Mutating a nanobody against a retroviral-like aspartic protease

Our target was a retroviral-like aspartic protease from Bacteroidales: MEYPIHHTISKVGLPLIVTSDSPKLCFLVDTGATHNLLFSFVYEHLKDSFTAYREKNFVMGIDGEKKETMQIETELSFGGQNSSALFSVIDSDRAVAQIQSETGIQIHGILGIPFLIDNKWILDFSNLKIKSA

We started from this nanobody: QVQLQESGGGLVQAGGSLRLTCALSERNSSILVMGWFRQPPGKEREFVASLQWMNGYTHYTDSVKGRFTISRDNAENTLYLQMNSLKTEDTAVYYCAADDSVQLDSSEDVEYWGQGTQVTVSS

Backbone model:
Amino acid sequence: MEYPIHHTISKVGLPLIVTSDSPKLCFLVDTGATHNLLFSFVYEHLKDSFTAYREKNFVMGIDGEKKETMQIETELSFGGQNSSALFSVIDSDRAVAQIQSETGIQIHGILGIPFLIDNKWILDFSNLKIKSA
Amino acid sequence: QVQLQESGGGLVQAGGSLRLTCALSERNSSILVMGWFRQPPGKEREFVASLQWMNGYTHYTDSVKGRFTISRDNAENTLYLQMNSLKTEDTAVYYCAADDSVQLDSSEDVEYWGQGTQVTVSS
């Protein structure tokens, strides 16, 4: 698979990838993310389409507070190739809302390190492409 | 099949207001974005405003920011465009649009179109 990211880098400054099947979901590819994240508004809209996986606790510290997050598993298609991904459901932040307001592009989630490793994706910023072996 | 029907167009004086309505024949769960395009006389169809169906977030072309407001009804069967402080350059046929994409910025990729409603702004 090769997926060009030059348009999204030019328009948004970020490596975005969109699923090939409907409904089309846009993900930020983020090497700084240790989990795959799906925004809660997406989960609420599509929850009948998700398979609930064994619940896993996701701890987020704010003033030492622990927070459990829901996890879901779904199959995604990129470039016509299916991949399974486990997501933690989390609220979107102001940066996502600002990007949508300024560009019209809605980001639905984040693909983190677990997804990249599991699918052997290569981020080629020299040629502005995402590749799989 | 999804069908879109616009109404509310007409003749209005500059500085006036109009509210366009787009009725959906049925909801399709694959539609993620709806919006409005317009075609001014002798020009290509151009983007006006969009609304993200999952969360209600909006995006506007620069020339209408602060004057136009896109919204939907609670039943999510109707899309609106409130047009205030109308200018003669807003004269166009306005089209309702819907798509299964993550944005709505090019007429070439739009899956569903309405038939259009004429808006004429006189000086």
């Amino acid at each position: 698979m090769e997926y060009p990211i030059h348009h999204t880098i030019s328009k948004v400054g970020l490596p975005l990838i969109v699923t090939s099947d409907s409904p089309k979901l846009c993900f930020l590819v983020d090497t700084g993310a240790t989990h795959n994240l799906l925004f809660s508004f997406v989960y609420e809209h599509l929850k009948d389409s998700f398979t609930a996986y064994r619940e896993k606790n996701f701890v987020m510290g704010i003033d030492g507070e622990k927070k459990e997050t829901m996890q879901i598993e779904t199959e995604l298609s990129f470039g016509g190739q299916n991949s399974s991904a486990l997501f933690s459901v989390i609220d979107s932040d102001r940066a996502v809302a600002q990007i949508q307001s300024e560009t019209g592009i809605q980001i639905h989630g984040i693909l983190g390190i677990p997804f990249l490793i599991d699918n052997k994706w290569i981020l080629d910023f020299s040629n502005l492409k995402i590749k799989s072996a | 099949q999804v069908q879109l029907q616009e109404s509310g167009g007409g003749l209005v004086q500059a500085g006036g207001s109009l509210r366009l309505t787009c009725a959906l024949s049925e909801r399709n769960s694959s539609i993620l974005v709806m919006g409005w395009f317009r075609q001014p006389p002798g020009k290509e169809r151009e983007f006006v405003a969009s609304l993200q169906w999952m969360n209600g977030y909006t995006h506007y072309t620069d020339s209408v920011k602060g004057r136009f407001t896109i919204s939907r009804d609670n039943a999510e069967n109707t899309l609106y465009l409130q047009m205030n402080s109308l200018k003669t350059e807003d004269t166009a046929v306005y089209y309702c649009a819907a798509d299964d994409s993550v944005q709505l910025d090019s007429s070439e990729d739009v899956e569903y179109w309405g038939q259009g409603t004429q808006v004429t702004v006189s000086s």

Everything here, structures and binding outcomes alike, was predicted by computer rather than measured.

With the first mutation, D105T, the nanobody was predicted to engage the target less well than the starting design. In CDR3, D105 had formed a salt bridge with target K11. Threonine still hydrogen-bonded to that lysine but carried no charge, which probably explained the loss.

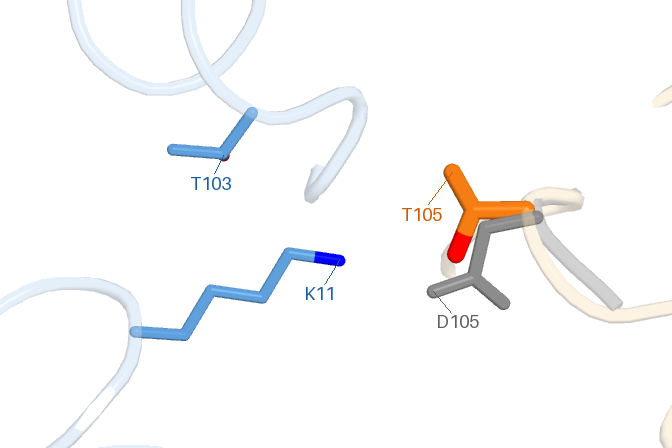
D105T beside target K11 and T103, with the old side chain gray, the new one orange and target residues blue. Dashes in these pictures mark polar contacts in a single prediction; only those that persist from model to model count as bonds in the text.

The N55F mutant, in CDR2, was expected to associate far less readily than the starting design. N55 had rested against target F41 and hydrogen-bonded to target Q106. A phenylalanine side chain cannot make that bond, but the mutant could not be placed reliably, so its contacts were unknown.

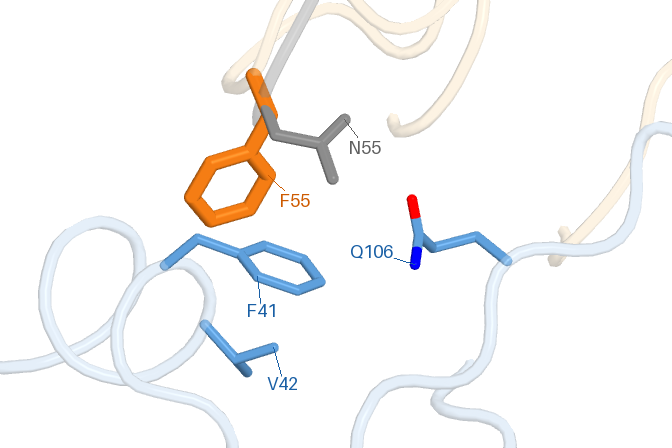
N55F laid onto the earlier pose, with target F41, V42 and Q106.

Back in CDR3, D105Y performed far worse than the starting design in the predictions. Tyrosine lay against target K11 and hydrogen-bonded to target H7, but the salt bridge disappeared, as did the hydrogen bond from binder Q103 to K11. Again, that lysine seemed to prefer an acidic partner.

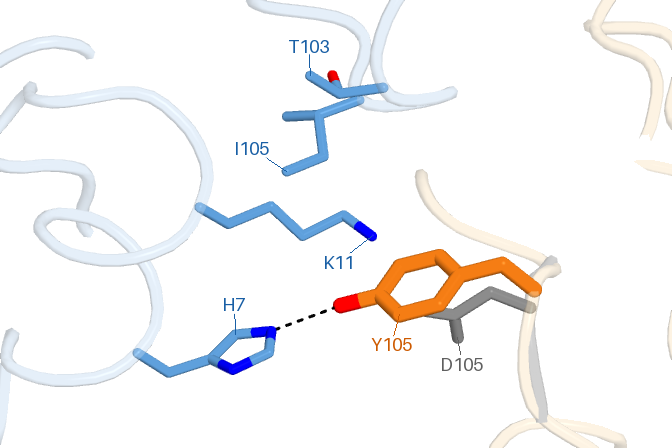
D105Y with target H7, K11, T103 and I105.

In the S101Y mutant, modelled binding was weaker than at the start. This CDR3 serine had only grazed target K24. Tyrosine reached target V18, but neighboring binder V102 lost contact with target L25, so the ring may have crowded the loop.

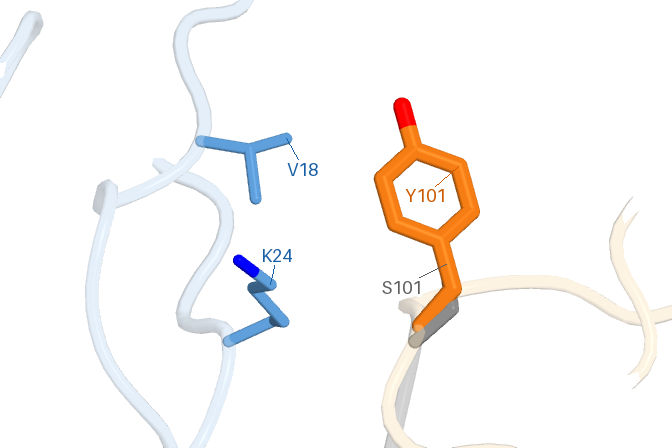
S101Y with target V18 and K24.

Next came S30P, in CDR1, which was predicted to underperform the starting design by a wide margin. Serine had brushed target S22 and P23, and proline settled against S22. Those contacts did not explain so large a loss.

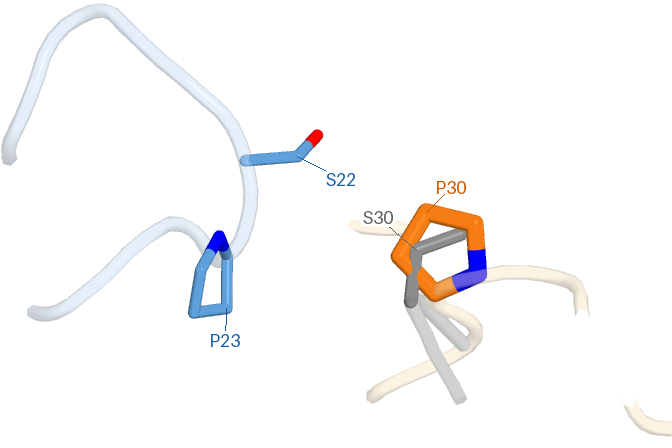
S30P with target S22 and P23.

With M54H in place, predicted engagement was far poorer than at the start. In CDR2, M54 had nestled among target F41, V42, H45, L46 and H108. The mutant gave no trustworthy arrangement, but a rigid, polar ring plausibly suited this largely greasy patch less well than flexible methionine.

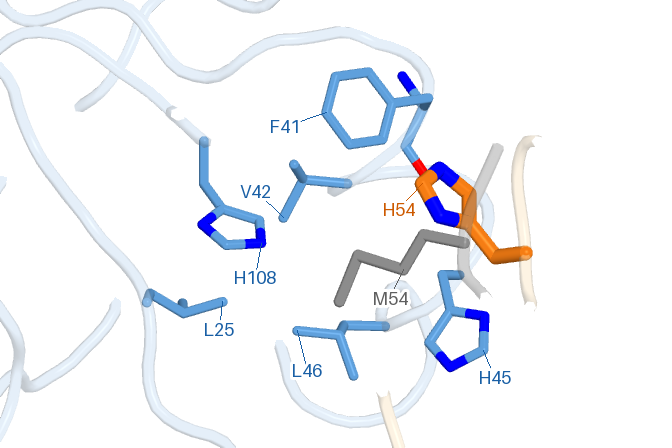
M54H laid onto the earlier pose, with target F41, V42, H45, L46 and H108.

The N55D mutant was expected to associate much less readily than the starting design, and its position on the target was uncertain. Aspartate is nearly the same shape as asparagine, but it is charged and its side chain cannot donate a hydrogen bond. Together with N55F, this suggested that the site beside target F41 and Q106 favored a small, neutral amide.

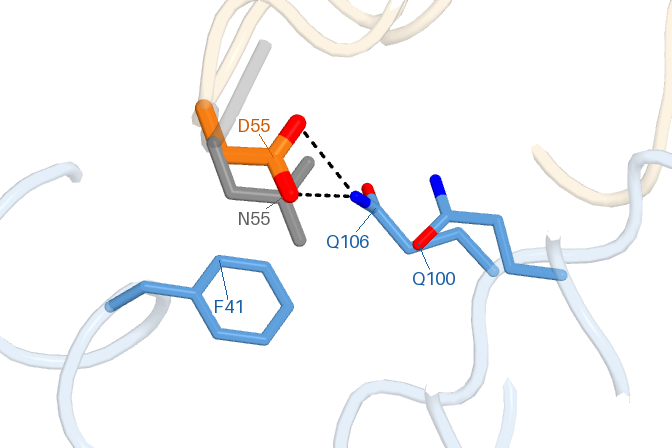
N55D with target F41, Q100 and Q106.

Against the target, Y57K was computed to perform worse than the starting design. The CDR2 tyrosine had leaned on target A97 and Q100, whereas lysine hardly reached Q100. The backbone of binder T58 gained a hydrogen bond to Q100, but binder Q103 lost its bond to target K11.

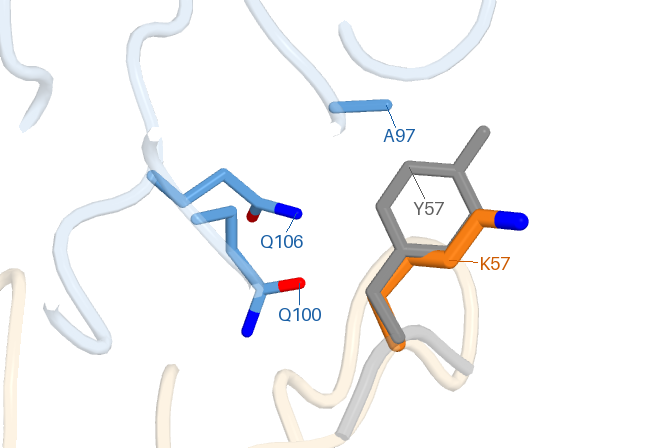
Y57K with target A97, Q100 and Q106.

In the L32P mutant, predicted binding was far weaker than in the starting design, still the best design so far. In CDR1, L32 had sat against target P23 and K24. Proline made no lasting contact, and binder V102 lost touch with target L25. Its shorter reach or its constrained backbone could have been responsible.

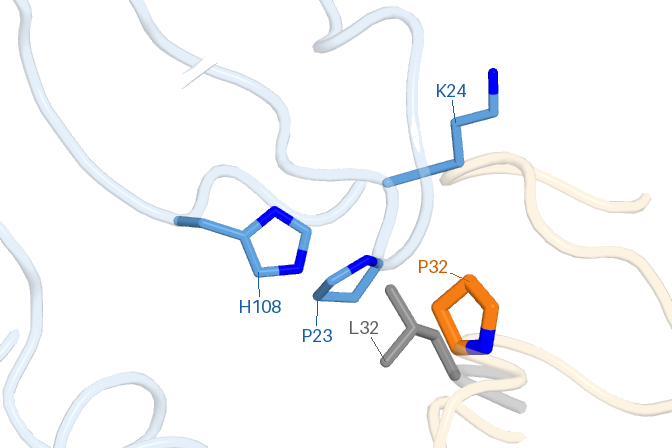
L32P with target P23, K24 and H108.

Then came V102H, in CDR3, which outperformed the starting design in the predictions and was carried forward. Valine had touched target V18, L25, C26 and H108. Histidine kept V18 and C26, along with the backbone hydrogen bond to target Q106.

Around it, binder S30 now met target P23, binder S101 met target K24, and binder D100 gained a backbone hydrogen bond with K24, while binder L32 let go of that lysine. The benefit may have come from this resettling of the loops. The D100 bond was evidently no guarantee, since both D105 mutants had gained it too.

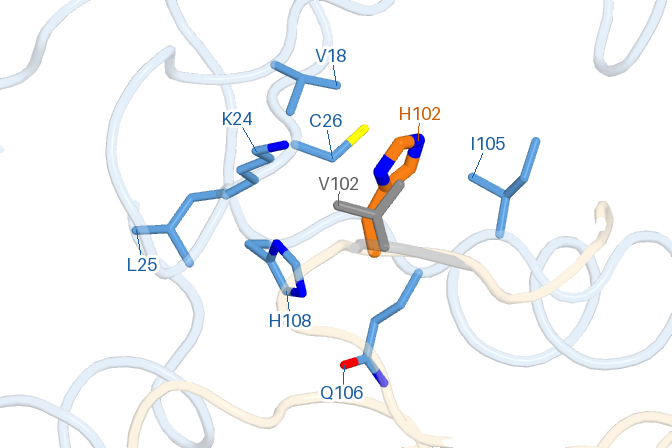
V102H with target V18, K24, L25, C26, Q106 and H108.

With Y57G added, the target was predicted to be engaged better than with V102H alone, making the double mutant the best design so far. Glycine gave up the tyrosine's packing against target A97 and Q100, only skimming the latter, while the backbone of binder T58 gained a hydrogen bond to Q100. Remember that Y57K had gained this bond too, so it could not be the whole story. Perhaps a small residue let the loop settle without the burden of a long, positive side chain.

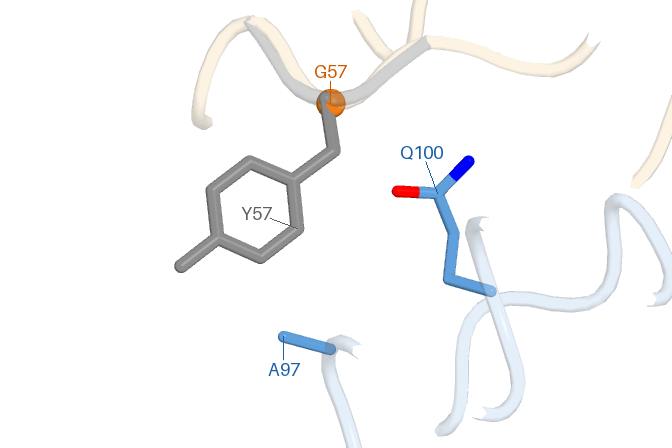
Y57G with target A97 and Q100.

The L32R mutant was expected to associate far less readily than the best design so far. Leucine had rested on target P23, and with arginine no dependable placement emerged. A long, charged side chain was presumably a poor partner for that nonpolar ring.

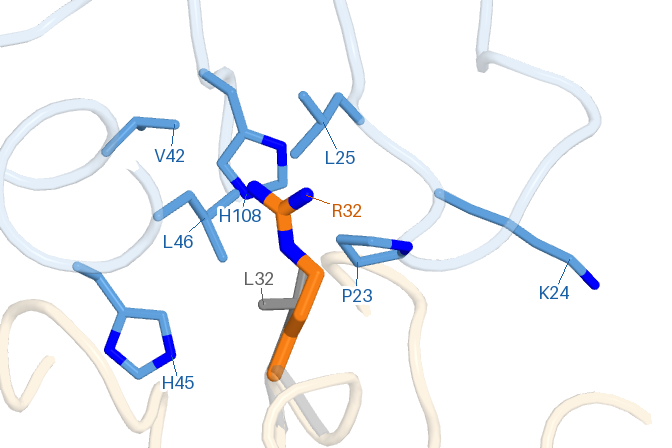
L32R laid onto the earlier pose, with target P23, K24, L25, H45 and H108.

In CDR2, T58Q performed on par with the best design so far in the predictions, and was not kept. Both residues hydrogen-bonded to target Q100 through the backbone, which probably explained why the side chain mattered little.

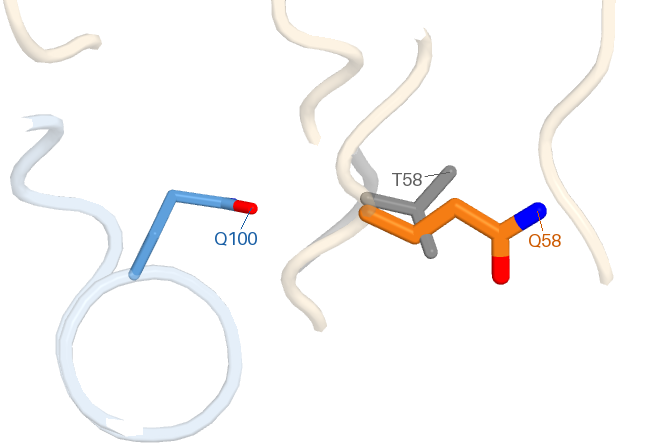
T58Q with target Q100.

In the H102P mutant, modelled binding was about as strong as in the best design so far, and histidine stayed. Proline preserved the contacts with target V18 and C26 and the backbone bond to target Q106, and also touched target K24. So the earlier gain apparently did not require histidine's particular chemistry.

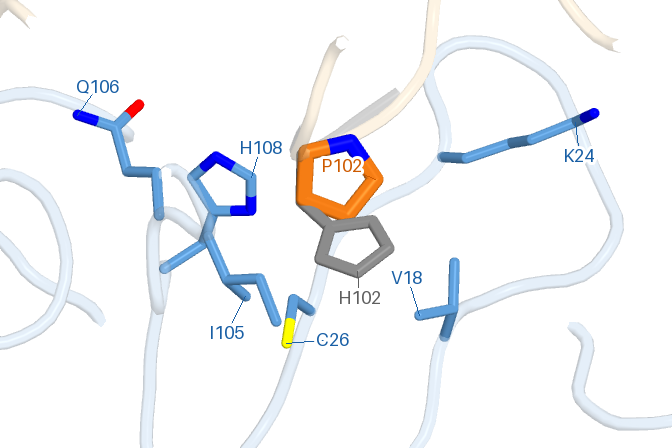
H102P with target V18, K24, C26 and Q106.

The G57D mutant roughly matched the best design so far in predicted binding, and glycine stayed. Aspartate made fuller contact with target Q100, to no clear benefit. Glycine's unusual flexibility therefore seemed unnecessary, since a short, acidic side chain served as well.

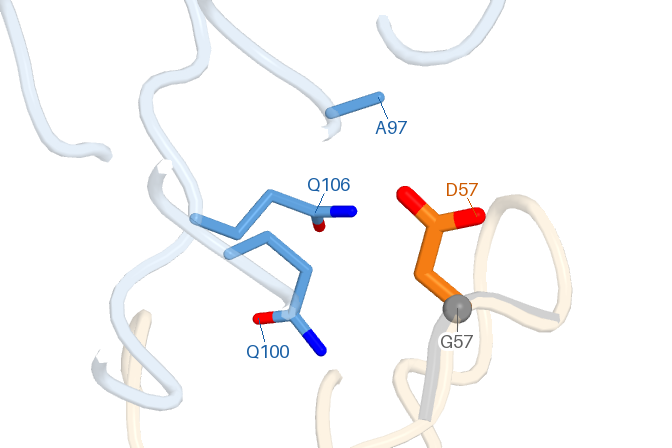
G57D with target A97, Q100 and Q106.

With L32I in place, the target was predicted to be engaged about as well as by the best design so far, and leucine stayed. Isoleucine kept the contact with target P23, although binder Q52 lost its hydrogen bond to the backbone of target G104. Unlike proline or arginine, it offered leucine's size and greasiness, which seemed to be enough.

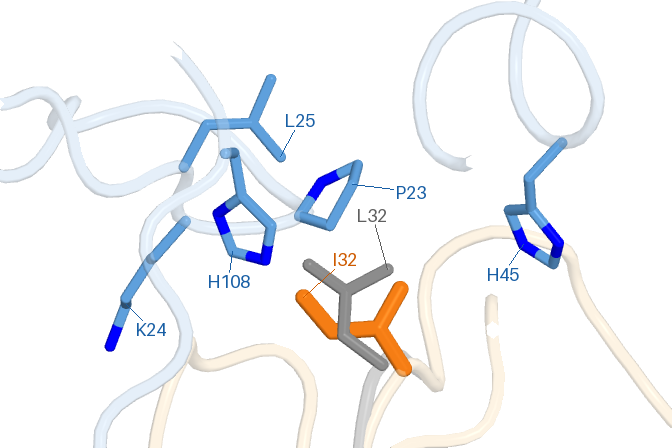
L32I with target P23, K24, L25, H45 and H108.

The best design overall carried V102H and Y57G, and was predicted, in a confidently modelled complex, to bind far better than the starting nanobody. Here is its sequence: QVQLQESGGGLVQAGGSLRLTCALSERNSSILVMGWFRQPPGKEREFVASLQWMNGGTHYTDSVKGRFTISRDNAENTLYLQMNSLKTEDTAVYYCAADDSHQLDSSEDVEYWGQGTQVTVSS

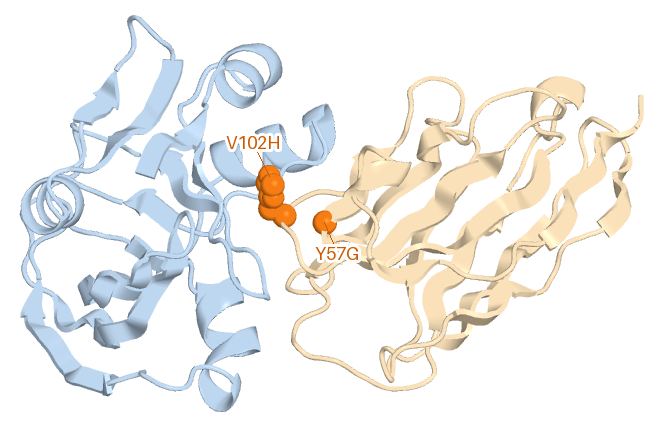
The whole final complex, with the target pale blue, the binder pale orange and the changes V102H and Y57G as orange spheres.

So what did this target want from a binder? In CDR2, the predictions favored flexible, nonpolar methionine at 54 against the target helix bearing F41, V42 and H45, and neutral asparagine at 55 beside target Q106. At 57 they favored glycine or aspartate over the larger tyrosine and lysine. Position 58 bonded through its backbone and tolerated glutamine. Binder Q52 and H59 hydrogen-bonded to the target backbone, though neither was varied.

In CDR3, they favored histidine or proline at 102 against target V18 and C26, and a negative charge at 105 for target K11. Binder D100, also never varied, ended in a salt bridge with target K24. In CDR1, they favored leucine or isoleucine at 32 against target P23.

The changes to avoid in the binder, on these predictions, were proline at 30 or 32, arginine at 32, histidine at 54, phenylalanine or aspartate at 55, lysine at 57, tyrosine in place of the small serine at 101, and loss of the charge at 105.